Engineer: The target is the ribonuclease P protein component from Microbacteriaceae: MLAKANRLVRADDYRRLVRRGHRVATPHAVVYIAHSDDLRSPRFGFIVAKTVGIAADRNLVRRRLKALSFMAMSGVPAGTEIVIRALPGSAQAGWDILRSEIWDVLSGGVTRK

The starting design is an antibody Fv: VH: EVQLVESGGGLVQPGGSLRLSCAASGFTFSNNNAHWVRQAPGKGLEWVGLISLKSGKTIYDPKFQDRATISADNSKNTAYLQMNSLRAEDTAVYYCARGRLAYMDYWGQGTLVTVSS VL: DIQMTQSPSSLSASVGDRVTITCRASRDISIWLNWYQQKPGKAPKVLIYYANALYEGVPSRFSGSGSGTDYTLTISSLQPEDFATYYCLQYQKNHYTFGQGTKVEIK

Structure prediction before any mutation:
């Protein structure tokens, strides 16, 4: 769903975003935002730790966050780097609640439906 | 001591062209973006476009897309704005600004372009 | 295309007043909004980016807030150096649009 070119994969990038990125907290996620020095397509990273739940819960949340990032990507400025950290409760919150929270941060109604 | 200095303004006839320069100093030029923003006398700010000095990629406001070209020469620490088919409403102070994608933190003093016959 | 409308167009205030300036977008723009200050004859200066992040060196009396279509710049206690014109800038989808500006004048 989310293309490889739109993925943050390097541990250094994750550390930089978590340490120095602009932080926006929602009830079930923390979004870290920074920008690169070029105008590449937006890139996303995900942190879904054991505090979220069992492996099935973590896989479900990770899959949902990837899908939501793909849907929100058209509203995000080129060059933006984003890490989304799932919080406890995110597996139980459901799709609609996670979508509302992530859209309020990243896309704001640009792509409804 | 970051500095940006615009030059190349002046009087231009309708239908003519302008080529503005933005000479930069006091920072690593190629690690930044350069923006062009204009302001007609007594009016608000209008964004023209930007260039990534690292990749060379550009983004323009659609109203200038067909007649504006932003470029840079990293060896001279200089960004450029070329605009063609000038009209009276293109009369403005033209600013260049350094920034990252998210904001423009250092601006030049601006150069005035007057389009008049 | 996204249109940005600032209100008020101008206001008069005294030193020490709390000042609030609003930008309304024609549709939801999320956090992709900055605030700039411009004094007469000078280039603008960035105050706020990502809707509420304070640029380094900007006094803490400045703050940004908002979501969806409505965004606000607040000056908690107006100082003599704050009399200026203020602009919002949205940049969702790499479409950069300034508001028309709000002039803050001394009363």
């Amino acid at each position: 769903m989310l293309a490889k070119a739109n993925r943050l994969v390097r541990a250094d990038d994750y550390r930089r975003l978590v340490r120095r990125g602009h932080r926006v907290a929602t009830p079930h996620a923390v979004v870290y935002i920074a920008h690169s020095d070029d105008l590449r397509s937006p890139r996303f990273g995900f942190i879904v730790a054991k505090t979220v739940g069992i492996a099935a819960d973590r896989n479900l949340v990770r899959r949902r966050l990837k899908a939501l990032s793909f849907m929100a990507m058209s509203g995000v400025p080129a060059g933006t780097e984003i890490v989304i950290r799932a919080l406890p409760g995110s597996a139980q919150a459901g799709w609609d609640i996670l979508r509302s929270e992530i859209w309020d941060v990243l896309s704001g109604g640009v792509t409804r439906k | 001591e970051v500095q940006l200095v615009e030059s190349g303004g002046g009087l231009v006839q309708p239908g003519g062209s302008l080529r503005l320069s933005c000479a930069a100093s006091g920072f690593t030029f190629s690690n930044n973006n350069a923006h062009w923003v204009r302001q007609a006398p007594g009016k608000g700010l209008e964004w023209v476009g930007l260039i990534s000095l690292k990749s060379g990629k550009t983004i323009y406001d659609p109203k200038f897309q067909d007649r504006a070209t932003i470029s840079a020469d990293n060896s001279k620490n200089t960004a450029y704005l070329q605009m063609n088919s000038l009209r009276a409403e293109d009369t403005a102070v033209y600013y260049c600004a350094r920034g990252r994608l998210a904001y423009m933190d250092y601006w030049g003093q601006g150069t005035l372009v007057t389009v008049s016959s | 295309d996204i249109q940005m409308t600032q209100s008020p167009s101008s206001l008069s205030a005294s030193v020490g007043d709390r000042v609030t300036i609003t930008c309304r977008a024609s549709r939801d723009i999320s956090i992709w909004l900055n605030w700039y200050q411009q004094k007469p004859g000078k280039a603008p200066k960035v105050l706020i980016y990502y809707a509420n992040a304070l640029y380094e060196g900007v006094p803490s009396r400045f703050s940004g807030s908002g979501s969806g279509t409505d965004y606000t710049l607040t000056i908690s206690s107006l100082q003599p150096e704050d009399f200026a014109t203020y602009y919002c800038l949205q940049y969702q989808k790499n479409h950069y649009t300034f508001g028309q500006g709000t002039k803050v004048e001394i009363k």

How does it sit?

Analyst: Every structure and binding verdict here rests on computed predictions, not measurements. Numbering is sequential along each chain; binder residues are marked heavy or light, and all others belong to the target.

Heavy Leu50, Ser52, Lys57 and Ile59 gather around Leu39 in a target loop, while heavy Arg100 forms a salt bridge with Asp37. Light Trp32 lies against Ile33, Val76, Pro77, Thr80 and Leu106, and CDR-L3 follows the stretch from Ser74 to Ala78.

Engineer: What happens with heavy Ser52Ala and Ser55Leu?

Analyst: Heavy Ser52 hydrogen-bonds to the Asp37 backbone and rests on Leu39; heavy Ser55 grazes Asp38 and Leu39. This candidate is a poorer predicted binder than the parent, meaning the best design so far. No reliable pose emerges, but losing small polar groups beside the loop's backbone may be responsible.

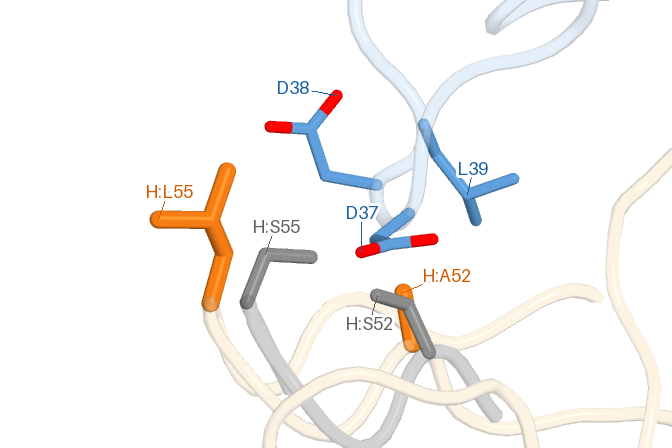
Heavy Ser52Ala and Ser55Leu beside Asp37, Asp38 and Leu39, with old side chains gray, new ones orange and target residues blue. Here and below, any dashes link polar atoms that lie close in one sampled model; the text counts only contacts that most of the models share.

Engineer: And heavy Asn31Arg with Ser52Arg?

Analyst: Heavy Asn31 only brushes Asp37, whose backbone heavy Ser52 holds. The pair is predicted to diminish binding sharply. The placement is uncertain, though arginine may be too bulky here despite the nearby acidic residues.

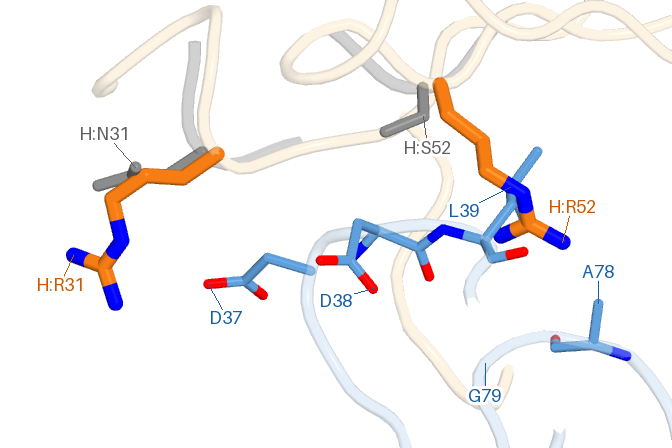
Heavy Asn31Arg and Ser52Arg, overlaid on the parent's pose near Asp37, Asp38 and Leu39.

Engineer: What about heavy Ser52Val with light Asp28Gln?

Analyst: Heavy Ser52 bonds to Asp37; light Asp28 meets Gly108 and Gly109 and forms a salt bridge with Arg112. The result is a poorer predicted binder. Valine keeps Leu39 and glutamine keeps Gly108, but both polar links vanish, and heavy Lys54 and Lys57 stop packing against the loop. Either mutation could be responsible.

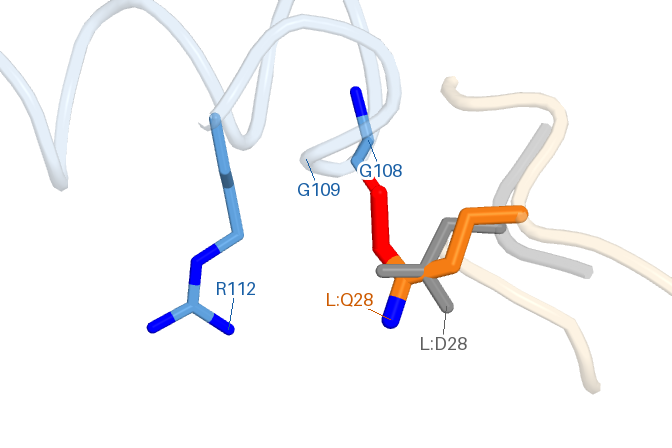
Light Asp28Gln beside Gly108, Gly109 and Arg112.

Engineer: How do light Ala51Arg and Lys93Asn fare?

Analyst: Light Ala51 has no stable contact; light Lys93 lies against Ser74 and Gly75, sharing a backbone hydrogen bond with the latter. Together they are predicted to boost binding, so both enter the parent. The arginine just reaches Asp104, and the asparagine has no steady partner. Light Tyr50 gains a hydrogen bond to His35, while light Ser30 stops packing against Ser107. Attraction to Asp104 may help, but neither mutation is isolated.

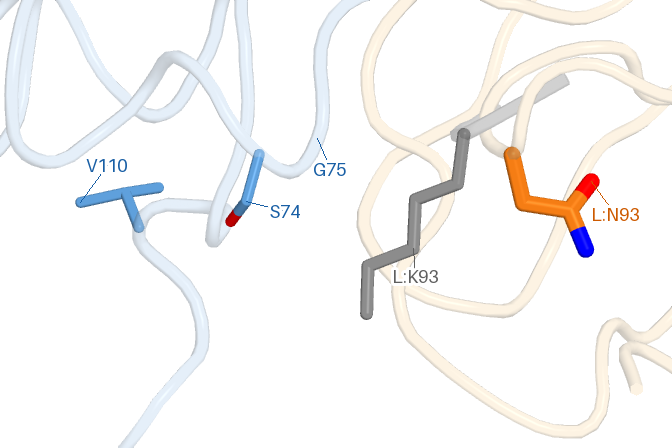
Light Lys93Asn beside Ser74, Gly75 and Val110.

Engineer: What does light Arg51Phe do?

Analyst: It replaces the arginine skimming Asp104, and is predicted to diminish binding. Phenylalanine merely grazes Val24, suggesting that positive charge near the acid is worth more than a loosely placed ring.

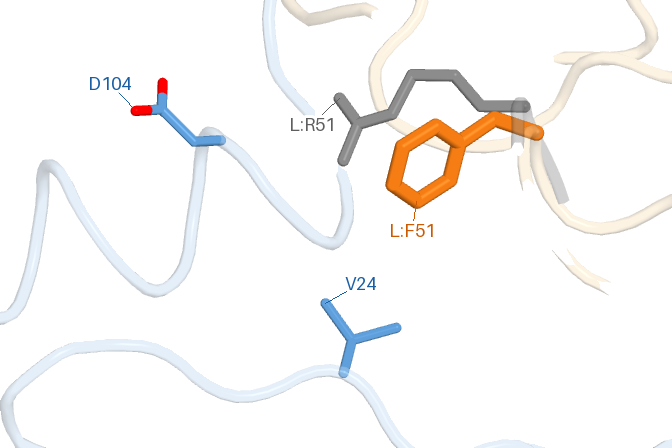
Light Arg51Phe with Val24 and Asp104.

Engineer: And light Ser30Ala with Ile31Ser?

Analyst: In this parent, light Ser30 hydrogen-bonds to the Ser107 backbone and light Ile31 rests on Val105. The candidate is a far poorer predicted binder, with no dependable pose. Losing hydrophobic cover for Val105 is a plausible cause, although the hydrogen-bonding hydroxyl goes too.

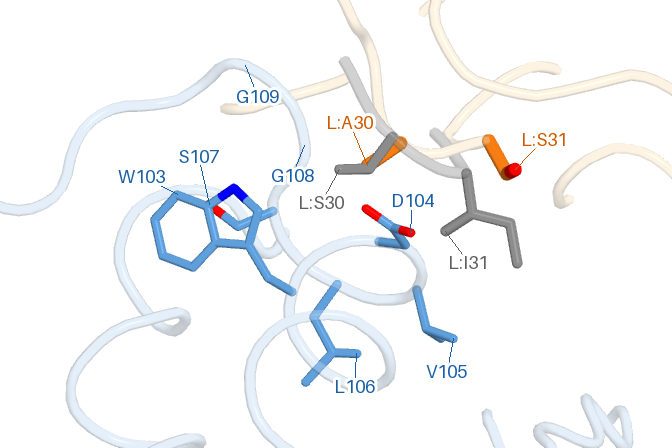
Light Ser30Ala and Ile31Ser along the target from Trp103 to Gly109.

Engineer: What comes of heavy Ser55Leu with Lys57His?

Analyst: Heavy Ser55 now bonds to the Asp38 backbone, and heavy Lys57 leans on Leu39. These mutations are predicted to diminish binding greatly. No trustworthy pose shows why, but leucine cannot supply that side-chain bond, and histidine lacks lysine's long, flexible stem.

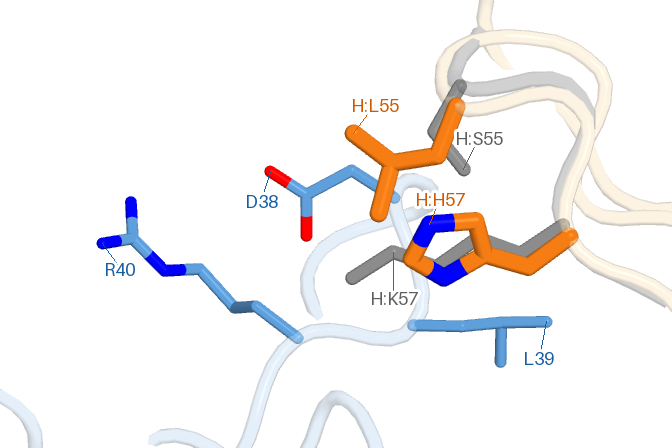
Heavy Ser55Leu and Lys57His, overlaid on the parent's pose near Asp38, Leu39 and Arg40.

Engineer: How about heavy Leu50Phe with light Asp28Ser?

Analyst: Heavy Leu50 touches Leu39, and light Asp28 touches Gly108. This is a poorer predicted binder. Both contacts survive, and serine adds a bond to the Gly108 backbone, yet heavy Ala102 loses its packing with His35, as does light Trp32 with Leu106. The larger ring might shift the fit.

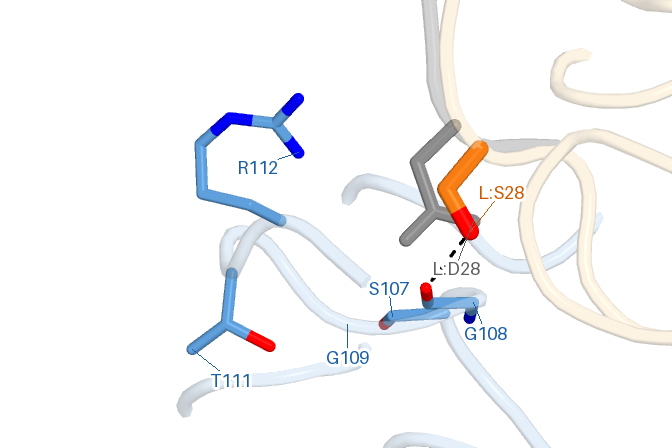
Light Asp28Ser near Ser107, Gly108 and Arg112.

Engineer: And light Ile31Thr with Asn94Ser?

Analyst: Light Ile31 covers Val105; light Asn94 sits against Ala78 and bonds to its backbone. A far poorer predicted binder results, and its position is unresolved. Both side chains shrink, so lost packing at either site could matter.

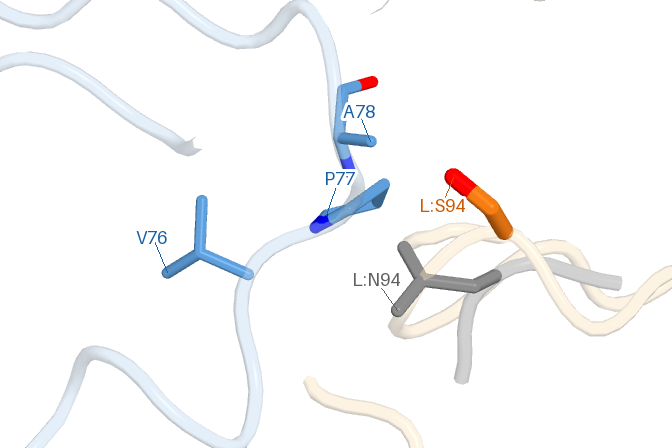
Light Asn94Ser beside Val76, Pro77 and Ala78.

Engineer: What about light Asp28Gln with Asn94Met?

Analyst: The old residues contact Gly108 and Ala78, respectively. Predicted binding is essentially unchanged, and the parent stays. Glutamine makes only glancing contacts, while methionine lies against Pro77 and Ala78 without the hydrogen bond. Heavy Leu101 gains Leu39, and light Asn93 gains a backbone bond with Gly75. These gains may offset the losses.

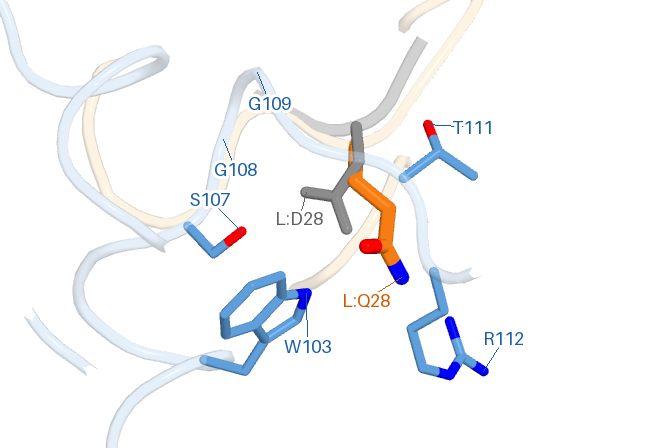
Light Asp28Gln near Trp103, Ser107, Gly108 and Gly109.

Engineer: How does heavy Lys54Phe fare?

Analyst: Heavy Lys54 rests against Asp38 in the parent. This mutation alone is predicted to diminish binding severely. There is no credible pose, but an uncharged ring probably suits the acidic Asp37 and Asp38 much less than lysine does.

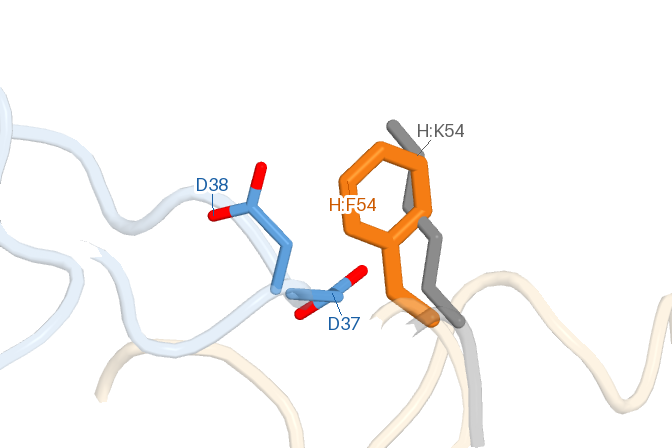
Heavy Lys54Phe, overlaid on the parent's pose beside Asp37 and Asp38.

Engineer: And heavy Asn33Ser with light Asp28Asn?

Analyst: Heavy Asn33 brushes Asp37 and Leu39, while light Asp28 meets Gly108. The candidate is a better predicted binder and becomes the parent. The serine still grazes Asp37, and the new asparagine keeps Gly108. Light Ser30 regains packing with Ser107, and light Gln92 bonds to that residue's backbone. Removing a negative charge may help this region settle, though the pair cannot show which mutation matters.

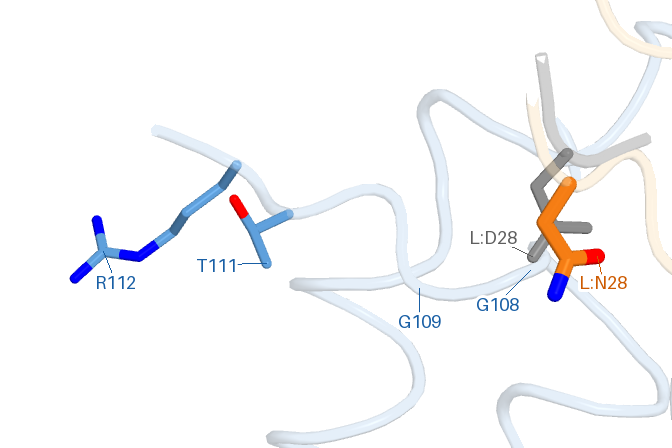
Light Asp28Asn near Gly108, Gly109, Thr111 and Arg112.

Engineer: What follows from heavy Lys57Thr with light Ile31Lys?

Analyst: Heavy Lys57 lies on Leu39, and light Ile31 on Val105. Changing both gives a far poorer predicted binder that lacks a reliable pose. Threonine may be too short, and lysine may bring unwelcome charge to a hydrophobic contact.

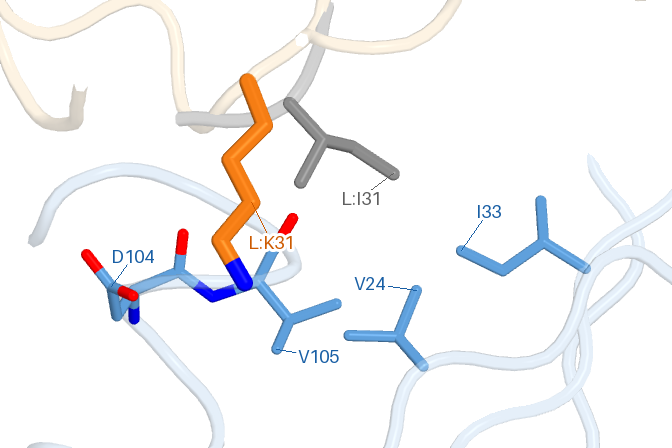
Light Ile31Lys, overlaid on the parent's pose near Val24, Ile33, Asp104 and Val105.

Engineer: What does light Asn28Asp do by itself?

Analyst: Light Asn28 rests on Gly108. Restoring aspartate is predicted to diminish binding. It keeps Gly108 and adds a backbone bond with Gly109, but light Gln92 shifts its hydrogen bond from Ser107 to Gly108, and light Trp32 loses packing with Leu106. This isolates a benefit of asparagine in this parent, perhaps through better seating of those residues.

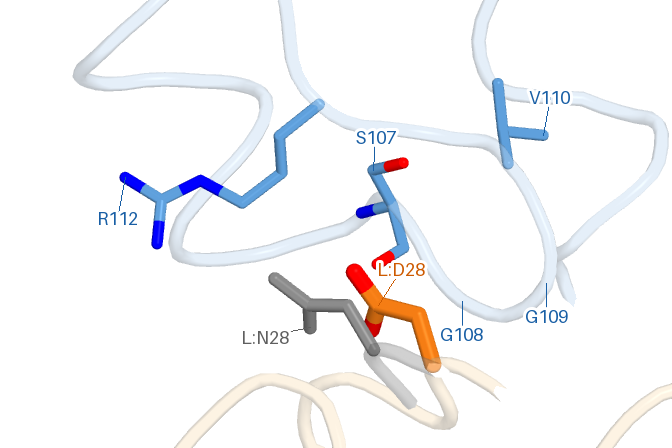
Light Asn28Asp beside Ser107, Gly108 and Gly109.

Engineer: How about heavy Ser33Ala with Ile59Phe?

Analyst: Heavy Ser33 skims Asp37, and heavy Ile59 touches Leu39. The pair makes a poorer predicted binder. Alanine has no lasting contact, while phenylalanine keeps Leu39. Light Tyr50 and Asn52 gain hydrogen bonds to His35 and His22, but heavy Ser55 and light Ser30 lose theirs to Asp38 and Ser107. Extra bulk beside Leu39 may tilt the binder.

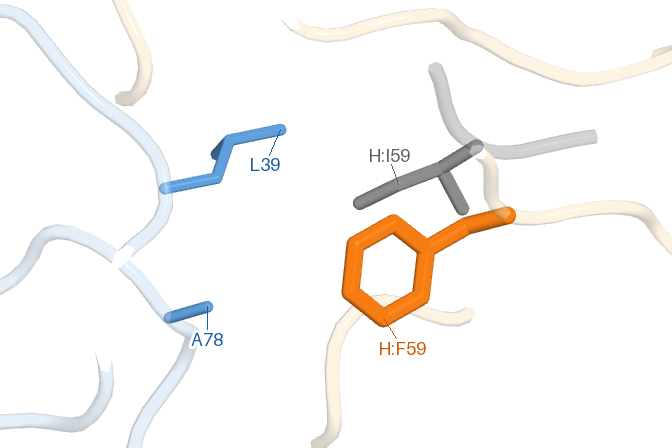
Heavy Ile59Phe with Leu39 and Ala78.

Engineer: And light Ser30Gly?

Analyst: Light Ser30 hydrogen-bonds to the backbones of Val105, Leu106 and Ser107, and presses against the latter two. Glycine is predicted to boost binding greatly, and is kept. It only brushes the target, but light Asn28 trades Gly108 for Ser107 and bonds to the Trp103 backbone, while light Ile31 gains Ile33. Light Trp32 and Gln92 lose bonds to Gly75. Glycine's small size or flexibility probably lets CDR-L1 settle better against the helix end.

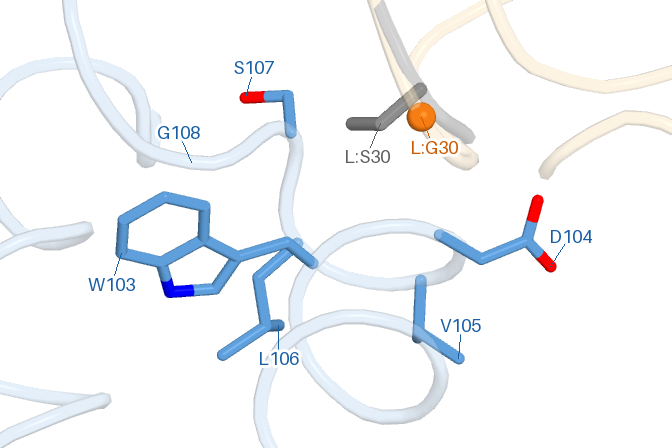
Light Ser30Gly along the target from Trp103 to Gly108.

Engineer: Which design is best overall?

Analyst: The one carrying heavy Asn33Ser and light Asp28Asn, Ser30Gly, Ala51Arg and Lys93Asn: VH: EVQLVESGGGLVQPGGSLRLSCAASGFTFSNNSAHWVRQAPGKGLEWVGLISLKSGKTIYDPKFQDRATISADNSKNTAYLQMNSLRAEDTAVYYCARGRLAYMDYWGQGTLVTVSS VL: DIQMTQSPSSLSASVGDRVTITCRASRNIGIWLNWYQQKPGKAPKVLIYYRNALYEGVPSRFSGSGSGTDYTLTISSLQPEDFATYYCLQYQNNHYTFGQGTKVEIK

It is a far better predicted binder than the start, with a confidently modelled interface. Here light Arg51 forms a salt bridge with Asp104, and light Asn93 contacts Ser74, Gly75 and Val110.

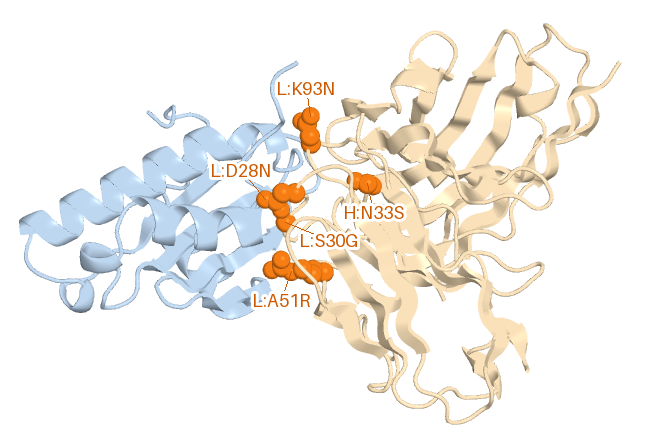
The final complex, with the target pale blue, the binder pale orange and side chains changed from the start as orange spheres.

Engineer: What does this target want from a binder?

Analyst: The predictions favor two anchoring regions. At the first, aliphatic heavy Leu50, Ile59 and Leu101 join heavy Lys57 around Leu39. Small heavy Ser52 and Ser55 bond to the loop backbone, and positive heavy Lys54 and Arg100 meet Asp37.

At the second, hydrophobic light Ile31 and aromatic Trp32 cover the patch around Ile33, Val105 and Leu106, flanked by light Tyr50 at His35 and light Tyr91 at Pro77. Single mutations support flexible light Gly30, neutral light Asn28 and positive light Arg51. Light Asn94 holds Ala78, though methionine is tolerated there in one pairing.

The predictions disfavor phenylalanine in place of heavy Lys54 or light Arg51. With less certainty, because the mutations come in pairs, they also argue against aromatic bulk around Leu39, replacing heavy Ser52, Ser55 or Lys57, and polar or charged substitutes for light Ile31.